Researcher: How does a nanobody grip a site that mixes exposed aromatic rings, charged side chains and the backbone of a strand edge? The target is the POTRA domain of the cell division protein DivIB from Bacillus selenitireducens.

Target sequence: STVGHVDVYGTDMVDEKWVVESSGLTDGVSMWSYPFHEAVEELMEHPVIVSVEAERNWPRSITLYVDEY

Starting nanobody: QVQLQESGGGLVQAGGSLRLSCTTSGFTSSNDALSWFRQAPGEEREFVGEILWGSGETRYADSVKGRFTISRDNAKNTFYLQMNSLKTEDTAVYYCAREPSVLRVSRNNPAPDPWGQGTQVTVSS

Folding the sequences together gives this model.
Amino acid sequence: STVGHVDVYGTDMVDEKWVVESSGLTDGVSMWSYPFHEAVEELMEHPVIVSVEAERNWPRSITLYVDEY
Amino acid sequence: QVQLQESGGGLVQAGGSLRLSCTTSGFTSSNDALSWFRQAPGEEREFVGEILWGSGETRYADSVKGRFTISRDNAKNTFYLQMNSLKTEDTAVYYCAREPSVLRVSRNNPAPDPWGQGTQVTVSS
């Protein structure tokens, strides 16, 4: 399966669009083989972000929980 | 933390077969995906195939379809890569990886490196 939907929670100062784009979790990316480690590392580069939790919700959904300062 | 250990690599003639093992320590969720990757010298790490732990559903890269098979033994916390009809192009270091259904990181608690040492597979002509 490919990613059909990305949910983002916890953003206030950070642009939600930036979160989805920087994570690399766009339509067409495989739910199976995409490494969450790369997605999370890219998001943690933003100085306002304290922590990130990524969750795979089968069959086609990914949820990102972002904590800001 | 789950650790993965690859074993079973070696030297084999083209056309031959080899089975790699990846043993997990710790908890593996039914929603986790377990995968094999490979890396030849001077090249980027390449996806080989994966298995969804709970269902047993598998996927493979086009370059290995029909030749490689992934299976699991839940009782031993081990999954396997059966490699048949090996070609010299299959020569690489093979890595297993666990892709958890949930990953949490913070600045004080970064994600661990998902890659181990790997196991060398060398296919001679």

Modeller: The binder's CDR3 pairs with the target strand from V50 to R56 and reaches the neighbouring helix, while CDR1 and CDR2 meet target W32 and W58. Numbering is sequential along each chain, not an antibody scheme. Every structure and outcome here comes from computation, not experiment. Each step is compared with the baseline, the best design so far.

Researcher: What do the binder substitutions P100Q and R107L do?

Modeller: They are predicted to destabilize the complex severely. In CDR3, the backbone of P100 hydrogen-bonds to target R56, and R107 bonds to the target backbone at M44, H46, I49 and V50. Leucine cannot replace arginine's side-chain bonds, a plausible cause, but the variant has no reliable pose and the substitutions are not separated.

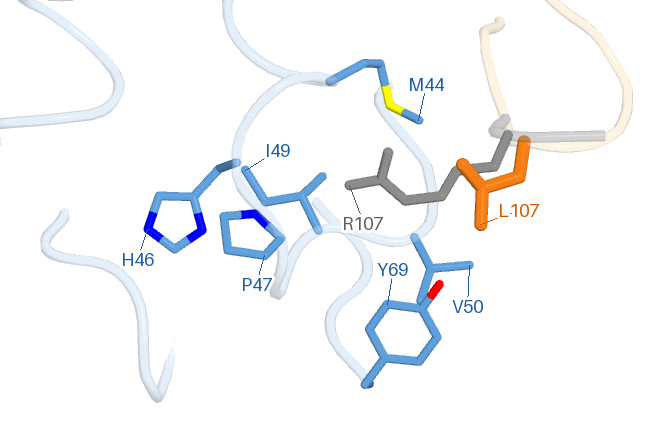
R107L near target M44, H46 and I49, with the old side chain gray, the new one orange and target residues blue. These views use one predicted model apiece and draw its polar contacts as dashes; the text follows the consensus of the predictions, so the two can differ.

Researcher: And I51V, in CDR2?

Modeller: It is predicted to be tolerated, without a gain, so the baseline stays. Isoleucine only grazes target W32, and valine makes no consistent contact, so there seems little to lose.

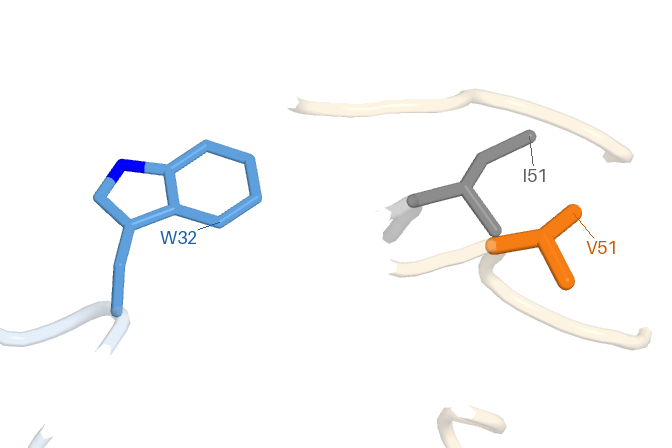
I51V beside target W32.

Researcher: How about E99R with R107T?

Modeller: A large predicted loss. Binder E99 forms a salt bridge with target R56, so arginine would bring like charges together, while threonine is probably too short for the backbone groups that R107 reaches. Both are inferences, since the variant cannot be placed confidently.

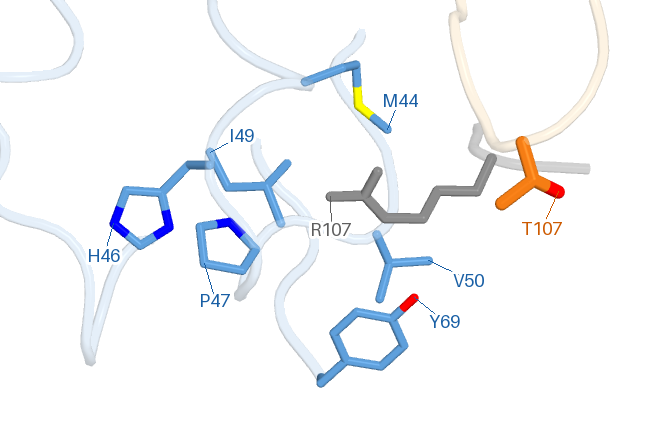
R107T near target M44, H46 and I49.

Researcher: What happens with E50M and L103T?

Modeller: The pair is predicted to be damaging. E50 in CDR2 lies against target W32 and hydrogen-bonds to the backbone of S33; L103 in CDR3 rests on target F36 and H37. Methionine would forfeit that bond and threonine offers less nonpolar surface, though no dependable structure confirms either effect.

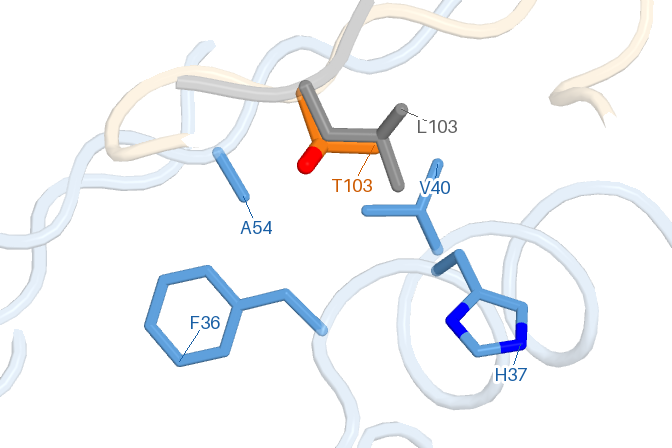
L103T beside target F36, H37, V40 and A54.

Researcher: And E50L with P114S?

Modeller: This is predicted to destabilize the complex greatly. Leucine cannot keep the bond to target S33, and serine replaces a rigid CDR3 proline that touches target H37. The loop may loosen, but the new binding geometry is uncertain.

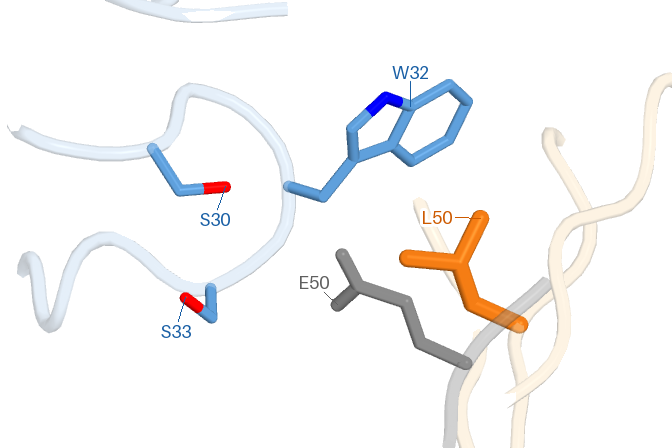
E50L beside target S30, W32 and S33.

Researcher: What about R59V and R104Y?

Modeller: They are predicted to be tolerated, leaving the baseline unchanged. In CDR2, valine still touches target W32. In CDR3, tyrosine gives up the salt bridge to target E53 but lies across both S51 and E53, which may compensate.

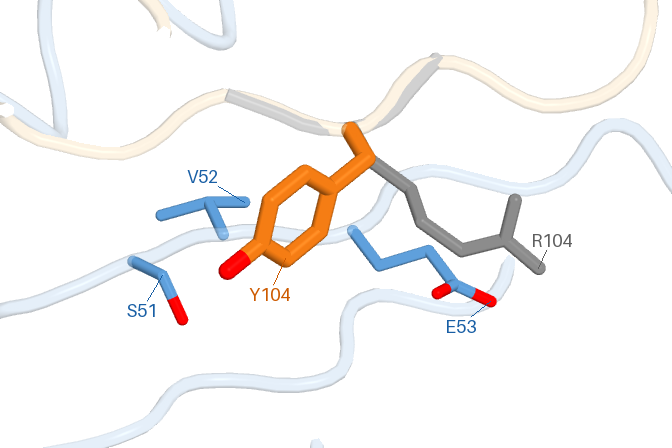
R104Y over target S51, V52 and E53.

Researcher: How do L103M and P114T fare?

Modeller: They give a predicted loss. Both original residues contact target H37, and L103 also meets F36. A more flexible chain and the removal of a proline might weaken that fit against the helix, but there is no trustworthy pose to show it.

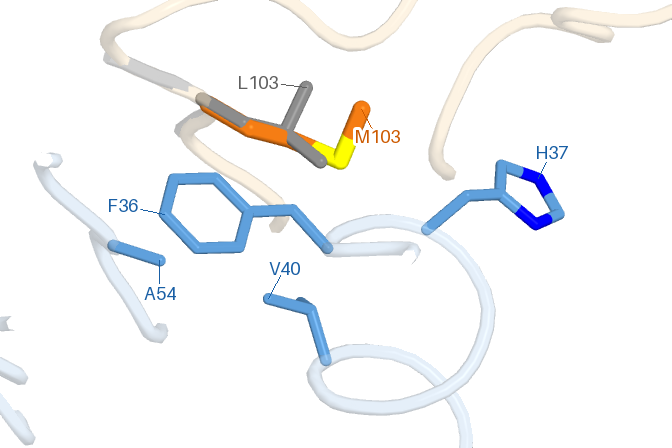
L103M beside target F36, H37, V40 and A54.

Researcher: What comes of A33V with S106D?

Modeller: A predicted gain, and this becomes the baseline. In CDR1, alanine hardly reaches target W32, whereas valine contacts both W32 and W58, plausibly filling space between the rings. In CDR3, aspartate touches target S51 as serine does. Binder R59 gains a hydrogen bond to target S33, while E99 loses its salt bridge and R107 its backbone pairing with target V50. Neither substitution can take sole credit.

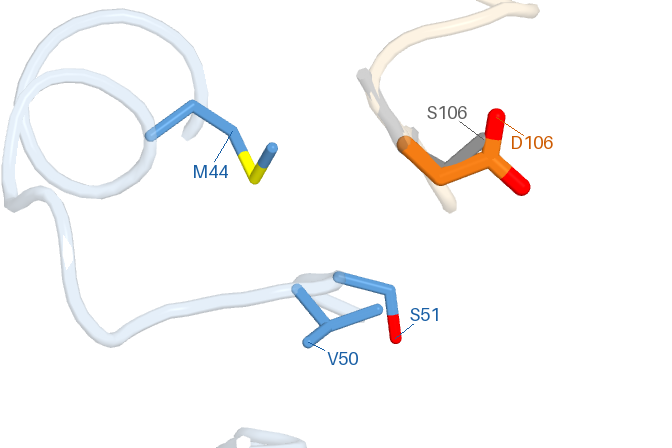
S106D near target M44, V50 and S51.

Researcher: From there, what do R59S and L103F do?

Modeller: They are predicted to destabilize the complex. Serine loses R59's contacts with target W32 and S33. Phenylalanine keeps leucine's contacts with target F36, H37 and V40, and R107 recovers bonds to the target backbone. The shortened CDR2 side chain is the visible loss, though the ring may also fit less well.

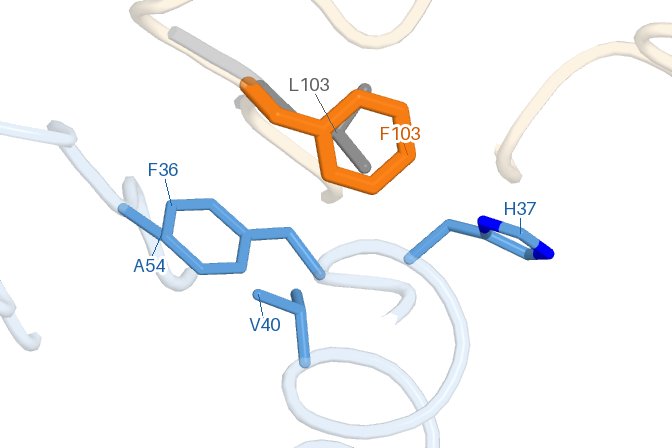
L103F beside target F36, H37, V40 and A54.

Researcher: And E57L with L103N?

Modeller: That step is predicted to be damaging. Leucine in CDR2 preserves the contact with target W32. Asparagine keeps the backbone bond to target A54 but loses F36, H37 and V40, suggesting that a small polar amide suits this largely nonpolar patch poorly. Binder R59 also loses its bond to target S33.

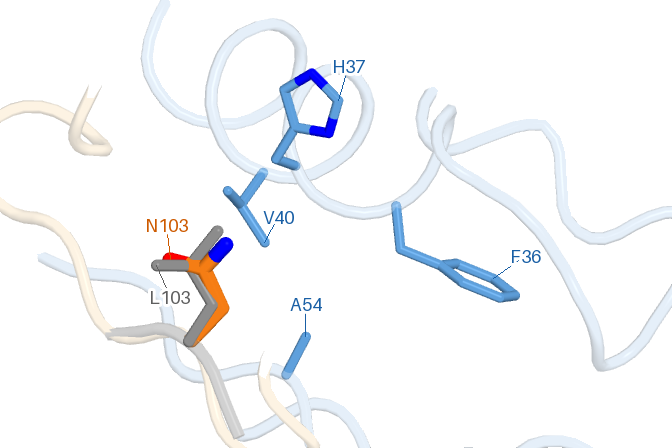
L103N beside target F36, H37, V40 and A54.

Researcher: What about L103I and R104T?

Modeller: The result is a predicted loss. Isoleucine retains target F36 and H37 but no longer reaches V40, perhaps because it branches closer to the backbone. Threonine stays against target E53 and adds a hydrogen bond to it. Either substitution could be responsible.

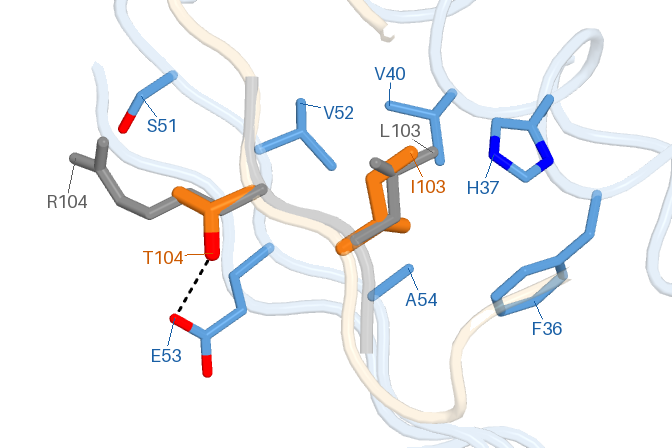
L103I and R104T with target F36, H37, V40 and E53.

Researcher: What does A111H do alone?

Modeller: It is predicted to be highly damaging. Either residue at this CDR3 position touches target H37. Elsewhere, binder E99 regains its salt bridge, R107 bonds to target M44, and R59 loses its bond to target S33. Those shifts do not explain so large a drop; I infer that a ring is too bulky beside the helix.

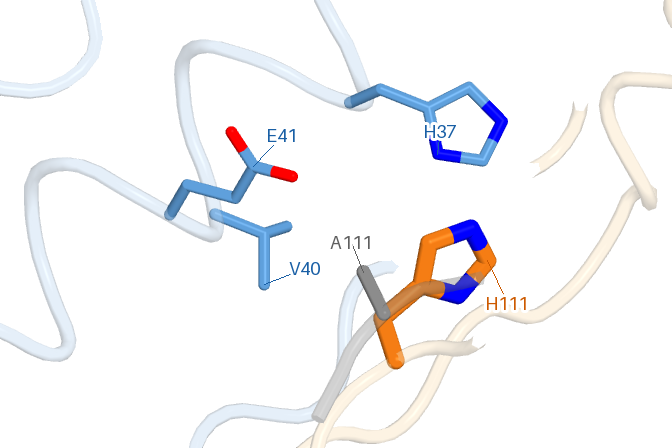
A111H against target H37, V40 and E41.

Researcher: And R104N alone?

Modeller: A predicted loss. Asparagine keeps the contact with target E53 and even hydrogen-bonds to it, so the contacts give no clear reason. Since tyrosine is tolerated here alongside R59V, a large side chain may matter more than positive charge.

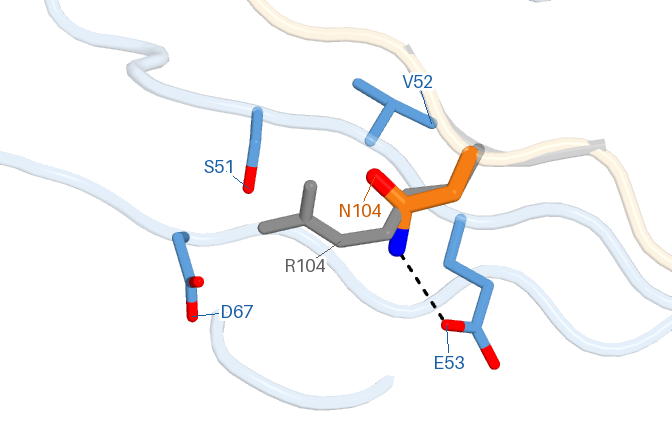
R104N near target S51, E53 and D67.

Researcher: How do S101G and V102Y fare?

Modeller: Together they are predicted to stabilize the complex, and both enter the baseline. Glycine preserves CDR3's backbone pairing with target R56. Where valine touches target E53 and E55, tyrosine lies against E53 and hydrogen-bonds to it, a reasonable match between hydroxyl and carboxylate. Binder E99 recovers its salt bridge and R107 its bond to target M44, while R59 releases target S33. The gain belongs to the pair.

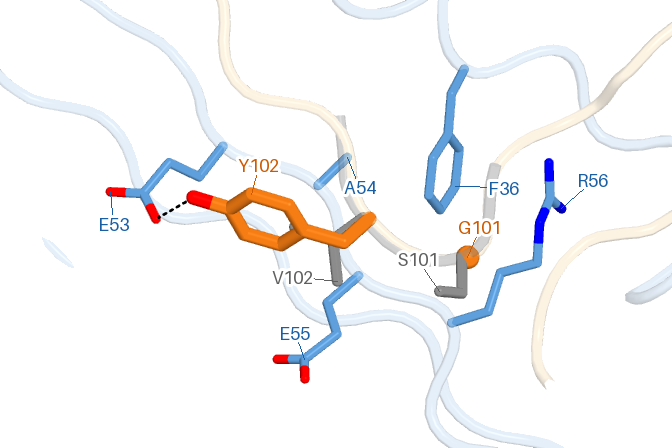
V102Y and S101G along target E53, A54, E55 and R56.

Researcher: What about Y102K with D106V?

Modeller: They are predicted to destabilize the complex. Lysine touches target E53 and E55 but forms no salt bridge, and tyrosine's hydrogen bond disappears. Valine still meets target S51. Binder A111 leaves target H37 and E41 while P112 and R107 gain backbone bonds, suggesting that the loop shifts.

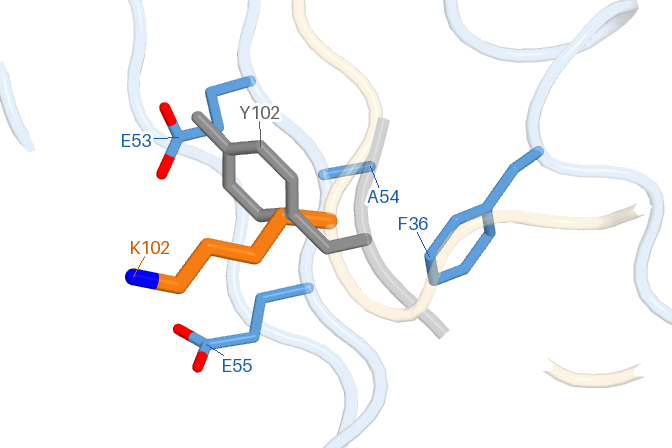
Y102K near target E53 and E55.

Researcher: And L52M with R104I?

Modeller: This step is predicted to be damaging. Methionine in CDR2 still contacts target W32 and W58, and isoleucine still touches target E53. The visible losses lie elsewhere: binder N31's bond to target W58, R107's bond to target Y69, and A111's contact with target E41. Altered side-chain shapes may change how the binder sits.

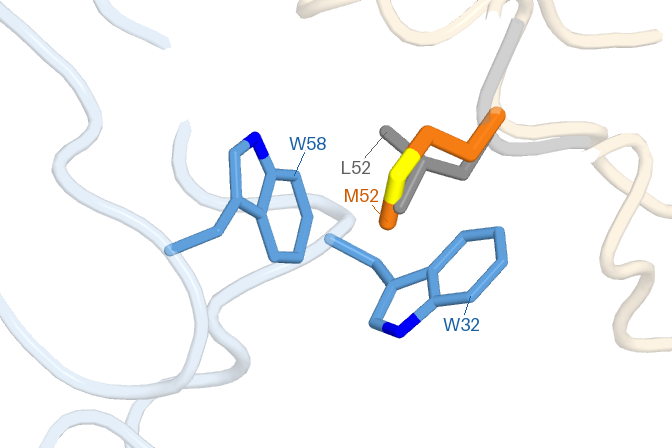
L52M beside target W32 and W58.

Researcher: What does P100F do?

Modeller: It is predicted to be advantageous and is carried forward. The backbone bond to target R56 persists, phenylalanine adds no steady contact, and binder R107 loses its bond to target Y69. The contacts therefore leave the gain unexplained, although removing proline's constraint might let CDR3 settle more comfortably.

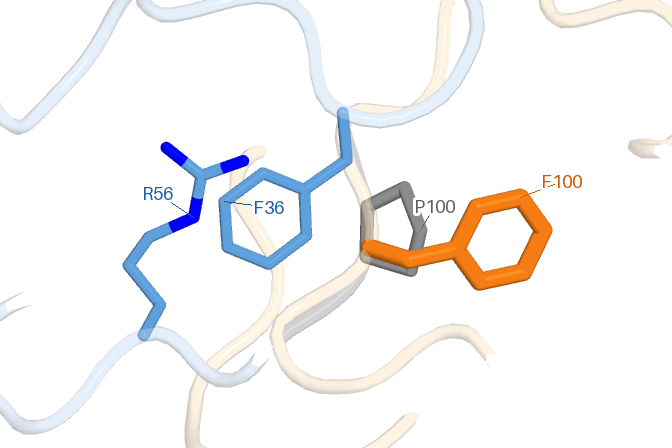
P100F near target F36 and R56.

Researcher: How about E99D and G101S?

Modeller: They bring a large predicted loss. Aspartate keeps the salt bridge to target R56 and the bond to the backbone of F36, but loses glutamate's contact with P35. Serine keeps the backbone pairing, and binder L103 gains contact with target H37. The shorter acid may strain the loop, or glycine's flexibility may be missed.

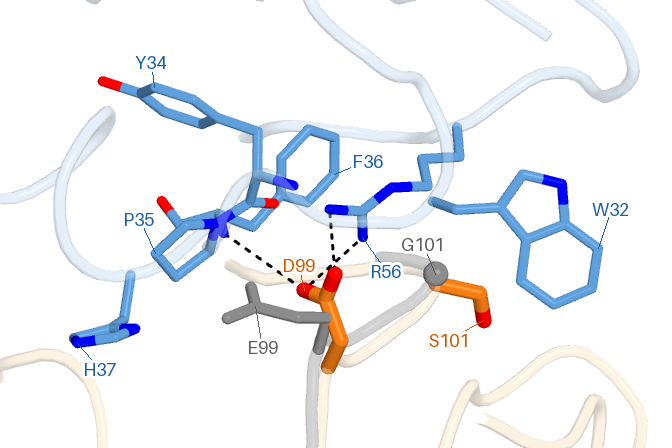
E99D and G101S near target P35, F36 and R56.

Researcher: And N31I with E57R?

Modeller: That pair is predicted to destabilize the complex. Isoleucine in CDR1 retains both the packing and the backbone bond with target W58, arginine still touches target W32, and binder R104 gains a salt bridge to target E53. Nothing in these contacts accounts for the decline.

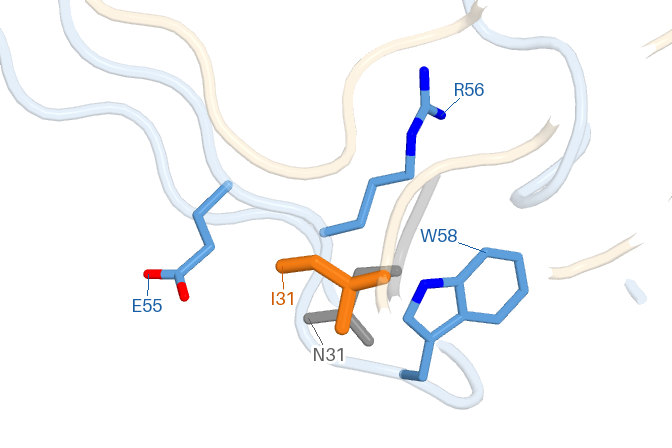
N31I near target E55, R56 and W58.

Researcher: Which design is best overall?

Modeller: The one carrying A33V, P100F, S101G, V102Y and S106D. It shows a large predicted gain over the start, with moderate confidence in the modelled interface.

Final sequence: QVQLQESGGGLVQAGGSLRLSCTTSGFTSSNDVLSWFRQAPGEEREFVGEILWGSGETRYADSVKGRFTISRDNAKNTFYLQMNSLKTEDTAVYYCAREFGYLRVDRNNPAPDPWGQGTQVTVSS

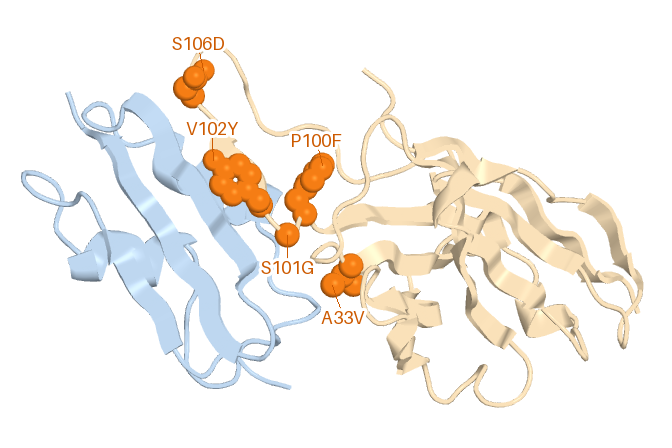
The final complex, with the target pale blue, the binder pale orange and side chains that differ from the start as orange spheres.

Researcher: So what does this target want from a binder?

Modeller: The predictions favor a CDR3 that pairs with the target strand, with binder G101, L103 and V105 bonding through their backbones to target R56, A54 and V52. Flanking that stretch, they favor glutamate at binder position 99 for target R56 and F36, and arginine at 107 for the target backbone at M44, H46 and I49.

Facing the helix, the favored binder residues are nonpolar L103 and V105, a small A111 and P114. Along the strand, they are F100, G101 together with Y102, and a large side chain such as arginine at 104. Around the target's tryptophans, the preferred design uses aliphatic V33, which arrives together with D106, and keeps N31, E50, L52, E57 and R59.

The clearest substitutions to avoid are A111H and R104N, each predicted to be damaging alone. Every replacement of binder E50, E99, L103, R107 or P114 also comes with a predicted loss, though always beside another substitution, so keeping them is prudent even where their individual contributions remain uncertain.